# A nanobody at the isoleucine patch of a clostridial HPr protein

An isoleucine on a helix of the target meets three binder loops at once. That target is a PTS HPr component phosphorylation site protein from Clostridia, and the binder is a nanobody. All structures and binding changes here are computed predictions, not observations.

Target: MYCTDIFLPNLEDVKNFVDMTSKYKSLPINLVSDKYVIDAHSIIGIISLDITKPIALKIDSEDVPQSFLVDIEPYIYKNA

Starting nanobody: QVQLVESGGGLVQAGGSLRLSCAASGSIFPMSAMGWYRQAPGKQRDFLAVIKPNGEAMYADSVKGRFTISRDNAKNTAYLQMNSLKVEDTAVYYCAAHRLASPPEEYWGQGTQVTVSS

Backbone model:
Amino acid sequence: MYCTDIFLPNLEDVKNFVDMTSKYKSLPINLVSDKYVIDAHSIIGIISLDITKPIALKIDSEDVPQSFLVDIEPYIYKNA
Amino acid sequence: QVQLVESGGGLVQAGGSLRLSCAASGSIFPMSAMGWYRQAPGKQRDFLAVIKPNGEAMYADSVKGRFTISRDNAKNTAYLQMNSLKVEDTAVYYCAAHRLASPPEEYWGQGTQVTVSS
């Protein structure tokens, strides 16, 4: 399982993120906030979460492509 | 049974205005985010705007300043006011509803055609 926190604080970040995840349709990418689990391909679903806070991203797969790890980097939440 | 019904589409000249309506069943609307997408022939579906149950609205850059989303919770209806229409706005416009739940609920309307002529 791959787990990280992402930060998508505005609509353009959400749209760019979903454009990125659309390249990985076979990858089971879930966004988790509180008790809710949302499909990482649903813009309206992601916006329904509290996007002012970091969101947990979880992938239940042993085979996460290296290209995804590169593509996700701009969205990873940095605790600075 | 959940239904979303779009209306208000049609033919309009460039520079004109239209208001789209999306009537939703009461069981989903009060707690749902309501959104508008569009799809032109041969293109991917494009996200336009969303309004949360609390009234917070967000817009894609392509329509910001020209389109306004609103909701009337008493009528279980969301609206998309479209001003300064361009030929490029020609598409089928879809209403969507998303309710946070376990599992989450997401519903789509059948679409309404908007045609902008020069």

Numbering is sequential along each chain, and residues belong to the binder unless assigned to the target. The central isoleucine is the target's Ile44. Each design is built on, and compared with, the best design so far.

## CDR3 and its neighbours

Placed in the starting design, p.His98Trp shifts predicted binding sharply for the worse. In CDR3, histidine rests on the target's Ile44 and Gly45. Tryptophan also reaches target Ile38 and hydrogen-bonds to target Ser48, but Phe47 and Lys52 lose contacts with target Ile47. The double ring may gain its reach by unseating the rest of the interface.

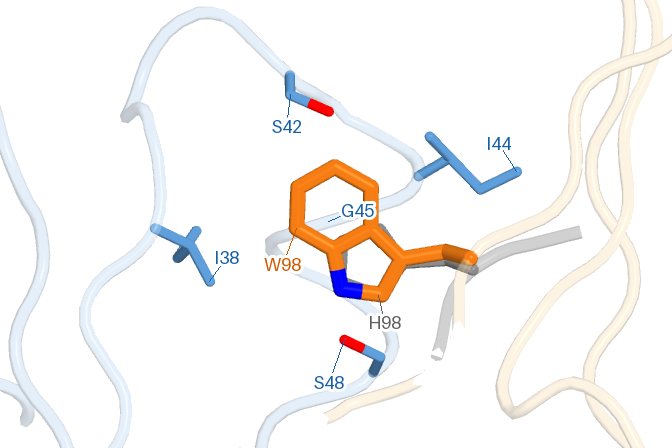
The p.His98Trp swap near target Ile38, Ile44, Gly45 and Ser48, with the old side chain gray, the new one orange and target residues blue. Here and below, any dashes link polar atoms that lie close in one sampled model; only those that persist from model to model count as bonds in the text.

A binder with p.His98Val, p.Leu100Ile and p.Pro104Trp, all in CDR3, is predicted to be weaker. Valine keeps histidine's partners and tryptophan adds target Asp39, but Ile100 loses leucine's hold on target Tyr36 and Ile38. That loss may matter, although no swap is tested separately.

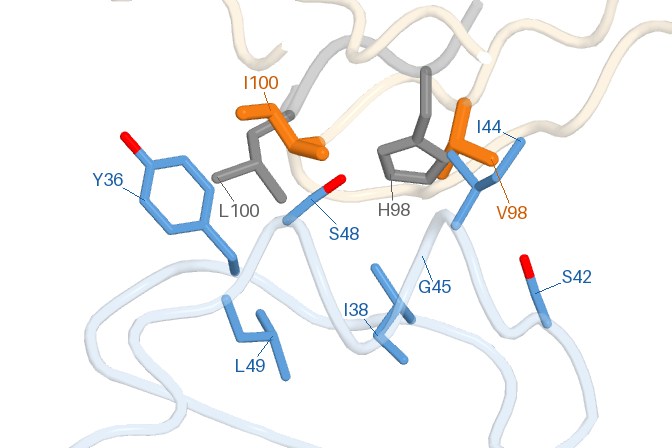
The p.His98Val and p.Leu100Ile swaps near target Tyr36, Ile38, Ile44 and Ser48.

Together, p.Gly35Leu, p.Lys52Met and p.Leu100Tyr have a strongly unfavorable predicted effect. No reliable complex emerges, so the cause is unclear. The swaps add bulk in CDR1 beside target Ile44, remove the CDR2 amine that hydrogen-bonds to the backbone of target Ile47, and enlarge a CDR3 contact.

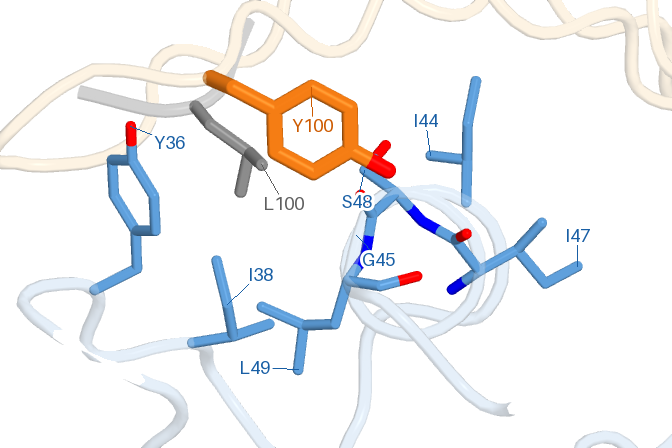
The p.Leu100Tyr swap, overlaid on the earlier pose, near target Tyr36, Ile38 and Ser48.

## The binder's face against the helices

For p.Met58Val in CDR2, the forecast is better binding. Methionine touches target Leu11, whereas valine sits against target Ile47. Framework residues Tyr37 and Phe47 now meet target Ile44, although Lys52 loses its backbone hydrogen bond. The shorter side chain may let the nonpolar surfaces settle together. This becomes the best design so far.

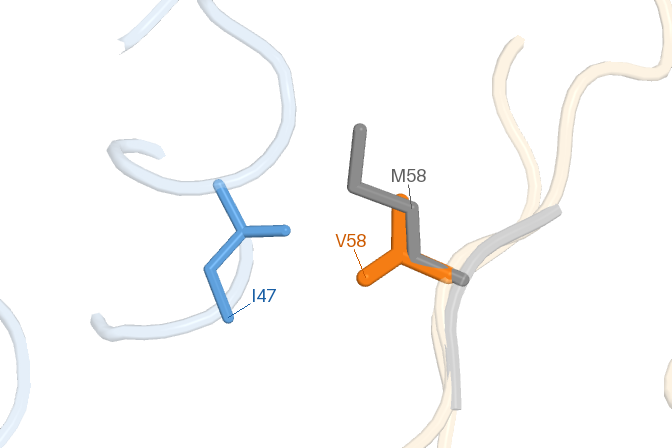
The p.Met58Val swap beside target Ile47, with the old binder overlaid on the new pose.

The variant with p.Val50Asp, p.Leu100Pro and p.Pro104Lys is predicted to bind far less tightly, and it finds no dependable pose. Aspartate puts a charge where CDR2's Val50 lay against target Ile44 and Ile47. Proline lacks the amide hydrogen that Leu100 may use to pair with the backbone of target Val37, and lysine replaces a ring nestled against target Ile38. Any of these could be responsible.

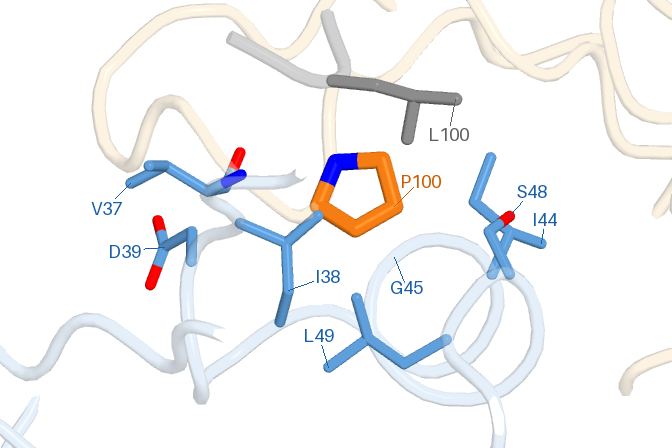
The p.Leu100Pro swap, overlaid on the earlier pose, near target Val37, Ile38 and Ser48.

Introducing p.Pro53Arg into CDR2 moves predicted binding steeply downward. Neither residue touches the target consistently, so direct contacts offer no explanation. Tyr37 and His98 lose hydrogen bonds to the backbone of target Ile44 and Asp39, respectively, suggesting that proline helps indirectly by shaping its loop.

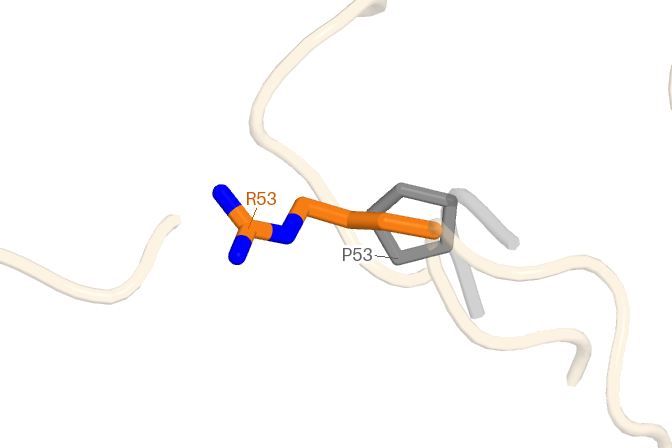
The p.Pro53Arg swap, with the old binder overlaid on the new pose and no target residue close enough to draw.

With p.Ala33Thr in CDR1, the binder is expected to be much weaker. Alanine only grazes target Ile44 and Ser48, while threonine presses on the first and hydrogen-bonds to the second. However, Phe47 leaves target Ile44 and Val58 trades target Ile47 for Leu11. Even a little added bulk here seems to disturb the fit.

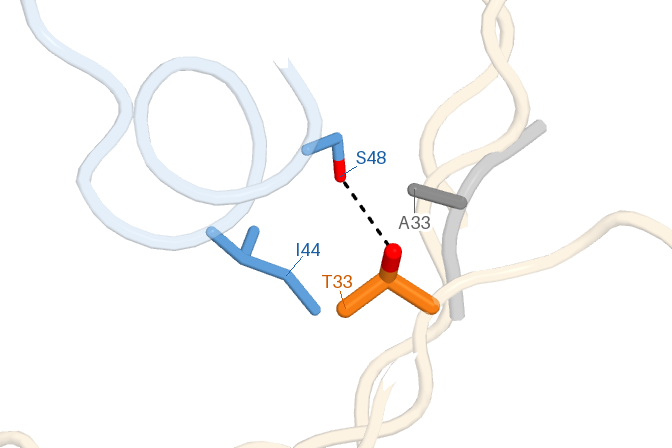
The p.Ala33Thr swap beside target Ile44 and Ser48.

## Around the target's Ile44

The computed effect of p.His98Ile is unfavorable. In the best design so far, histidine spans the target's Ile38, Asp39, Ser42, Ile44 and Gly45, hydrogen-bonding to the Asp39 backbone and to Ser42. Isoleucine keeps only target Ile44, and CDR3 loses its backbone pairing with target Val37. A branched aliphatic chain appears to be a poor substitute for the flat ring.

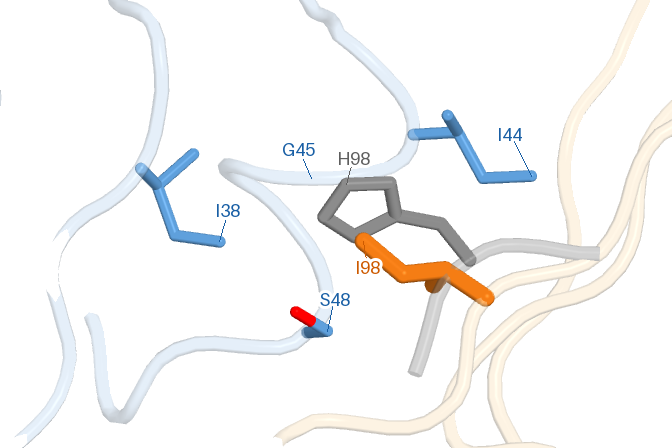
The p.His98Ile swap near target Ile38, Ile44, Gly45 and Ser48, with the old binder overlaid on the new pose.

Taken alone, p.Gly35Leu is predicted to make binding far worse. Glycine just brushes target Ile44, and with leucine no credible pose forms. The absence of a side chain probably leaves room that the target needs.

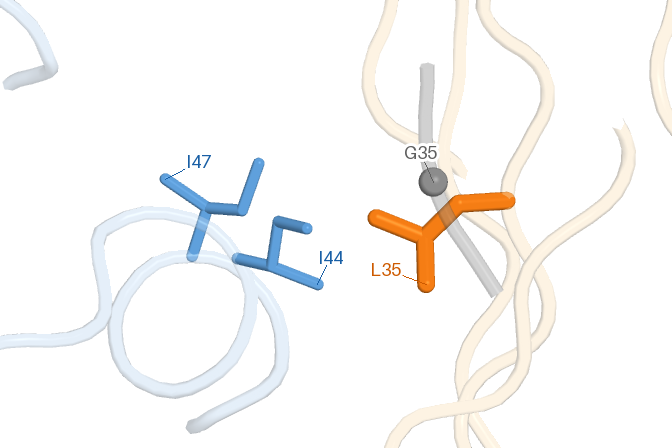
The p.Gly35Leu swap near target Ile44 and Ile47.

The p.Val50Phe variant is modelled as binding much less tightly. Valine fits against target Ile44 and Ile47, but phenylalanine yields no convincing complex. Both are nonpolar, so size or shape is the likely obstacle.

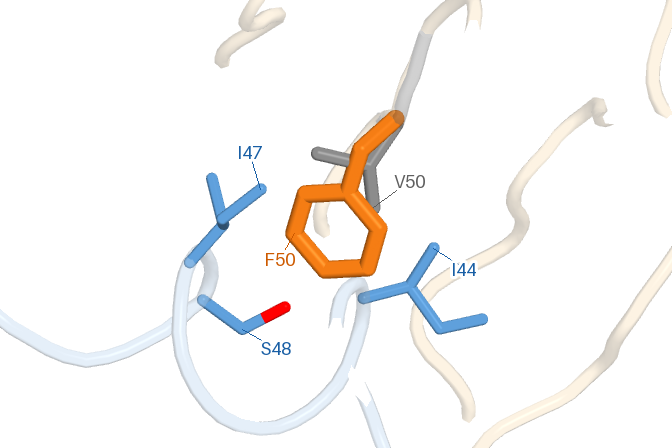
The p.Val50Phe swap, overlaid on the earlier pose, near target Ile44, Ile47 and Ser48.

Placing p.Gly35Ile in the best design so far also lowers predicted binding greatly. As with leucine, glycine's light touch on target Ile44 gives way to an unresolved pose. Moving the branch point evidently does not relieve the suspected crowding.

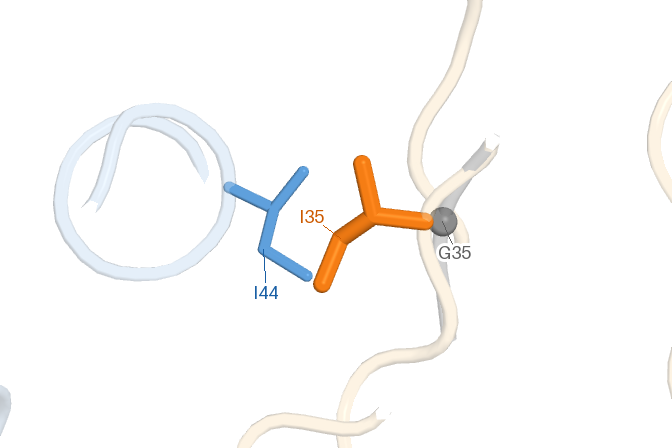
The p.Gly35Ile swap, overlaid on the earlier pose, beside target Ile44.

A binder carrying p.Ser32Asn, p.Met34Phe and p.His98Phe is predicted to be stronger. The two CDR1 positions, previously without steady contacts, now skim target Ser48 and Ile44, respectively. Phe98 gives up histidine's hydrogen bonds and covers target Ile38, Ile44, Gly45 and Ser48. The pose shifts, bringing Ala33 onto target Ile44 and Ile47 and taking Tyr37 off target Ile44. A single ring may fit where tryptophan did not, but the gain belongs to the trio, and all three are carried forward.

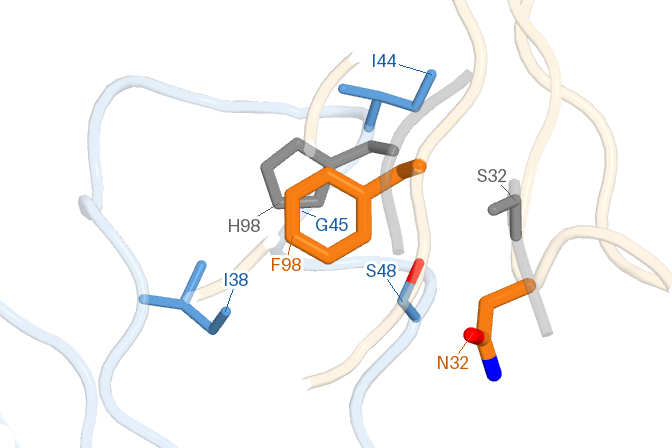
The p.His98Phe and p.Ser32Asn swaps near target Ile38, Ile44, Gly45 and Ser48, with the old binder overlaid on the new pose.

## The strand edge and the rim

The combination of p.Leu100Ile, p.Ala101Leu and p.Ser102Asp in CDR3 has an unfavorable predicted effect. Ile100 keeps target Tyr36 and Ile38 but loses target Ser48 and Leu49. Leu101, like alanine, scarcely reaches target Tyr36. Asp102 drops serine's hydrogen bond to the backbone of target Lys35 and forms no salt bridge in return. These losses may share the blame.

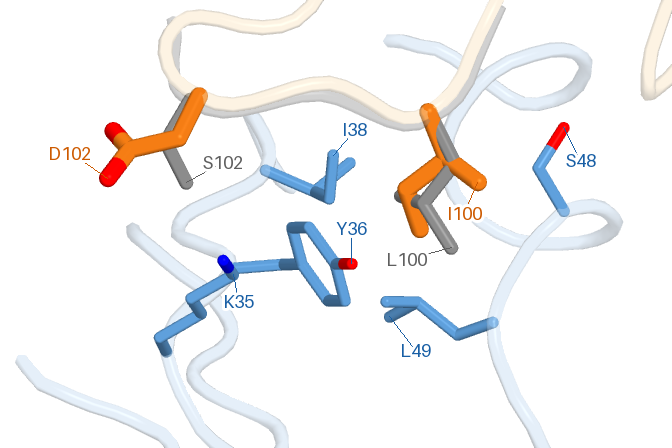
The p.Leu100Ile and p.Ser102Asp swaps near target Lys35, Tyr36, Ile38, Ser48 and Leu49.

For p.Phe34Tyr, p.Val58Ile and p.Leu100Phe, the outlook is much worse binding, as modelled. Position 34 still only skims target Ile44, while Ile58 loses target Lys15 and Phe100 loses target Ile38. Ala33 and Val50 also shed helix contacts, and new hydrogen bonds from Lys52 and Glu106 apparently fail to compensate. Three modest enlargements may together spoil a close fit.

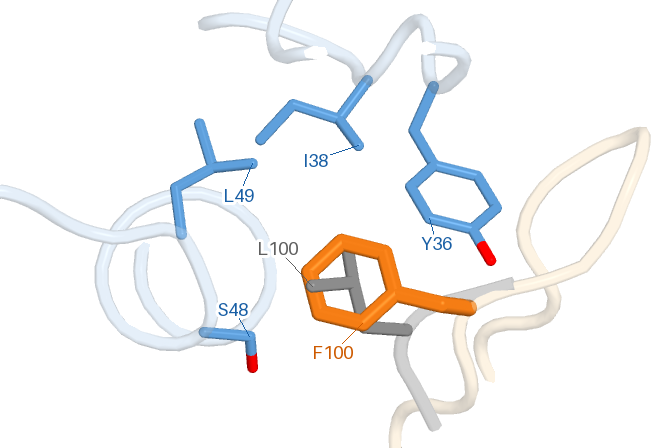
The p.Leu100Phe swap near target Tyr36, Ile38, Ser48 and Leu49.

The variant with p.Ala96Arg, p.Ser102Ile and p.Glu106Tyr, all in CDR3, is predicted to bind more tightly. Arg96 lies against target Ile44, which alanine hardly reached. Ile102 exchanges a hydrogen bond for packing on target Lys35 and Tyr36, and Tyr106 covers target Ser42 and Ile44, which glutamate only grazed. Leu100 loses target Ile38 and Ser48, but broader coverage plausibly outweighs that. The three swaps are kept as a group.

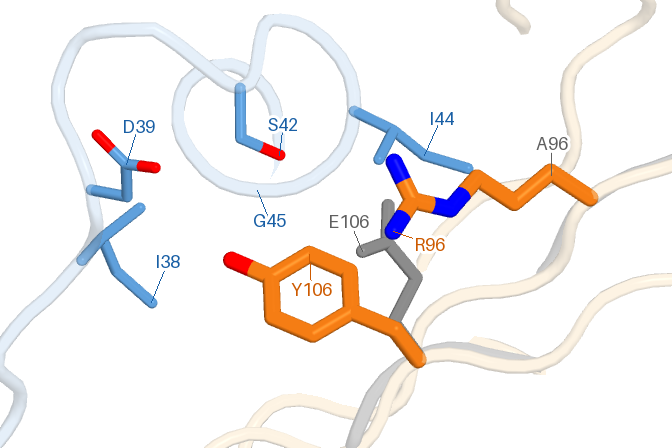
The p.Glu106Tyr and p.Ala96Arg swaps near target Asp39, Ser42 and Ile44.

Adding p.Val50Trp, p.Ala57Tyr and p.Tyr106Arg shifts predicted binding heavily for the worse, leaving no trustworthy pose. Tryptophan replaces a valine fitted against target Ile43, Ile44 and Ile47, tyrosine enlarges a CDR2 residue near target Leu11, and arginine removes the ring over target Ser42 and Ile44. Crowding at position 50 would agree with the phenylalanine result, but it is not isolated here.

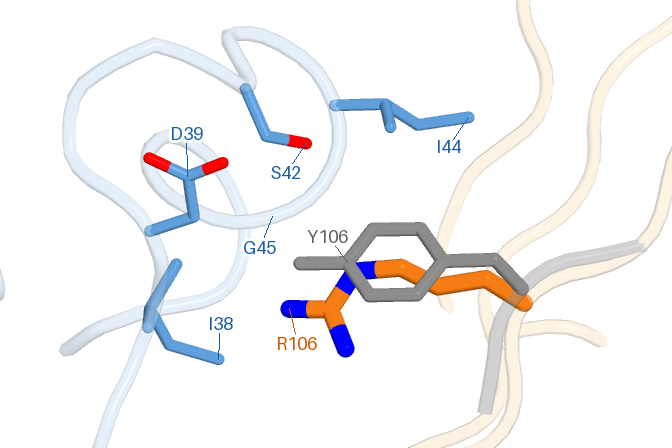
The p.Tyr106Arg swap, overlaid on the earlier pose, near target Asp39, Ser42 and Ile44.

## The assembled interface

The best design overall combines p.Ser32Asn, p.Met34Phe, p.Met58Val, p.Ala96Arg, p.His98Phe, p.Ser102Ile and p.Glu106Tyr. Its interface is confidently modelled, and its predicted binding is far better than that of the start.

Final nanobody: QVQLVESGGGLVQAGGSLRLSCAASGSIFPMNAFGWYRQAPGKQRDFLAVIKPNGEAVYADSVKGRFTISRDNAKNTAYLQMNSLKVEDTAVYYCRAFRLAIPPEYYWGQGTQVTVSS

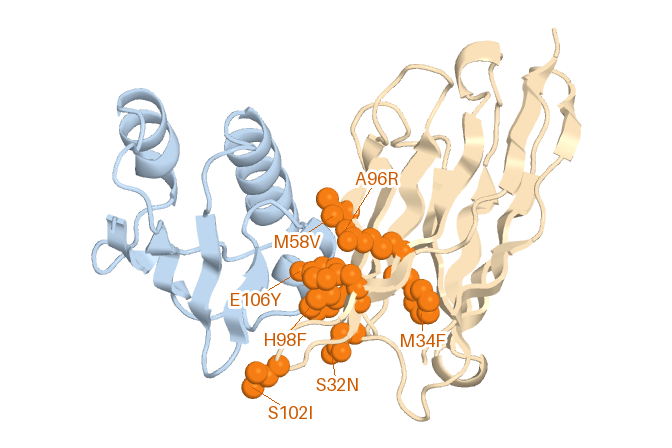
The final complex, with the target pale blue, the binder pale orange and side chains that differ from the start as orange spheres.

The predictions favor compact residues against the target's Ile43, Ile44 and Ile47: Ala33 and Val50, with Gly35 leaving room nearby. Around them, Phe98, Arg96 and Tyr106 enclose target Ile44, while Leu100, Ile102 and Pro104 give nonpolar cover along target Tyr36 and Ile38. At the rim, Val58 meets target Leu11 and Lys15, and Asp61 and Lys64 form salt bridges with target Lys15 and Glu12, respectively. Support for Phe98, Arg96, Ile102 and Tyr106 comes only from grouped swaps.

The predictions argue against added bulk at positions 33, 35 and 50, arginine in place of Pro53, and tryptophan or isoleucine at 98. Every design that replaces Leu100 also fares worse, though always alongside other swaps. Above all, they favor a close, largely nonpolar fit around the target's Ile44 over a new hydrogen bond that costs packing elsewhere.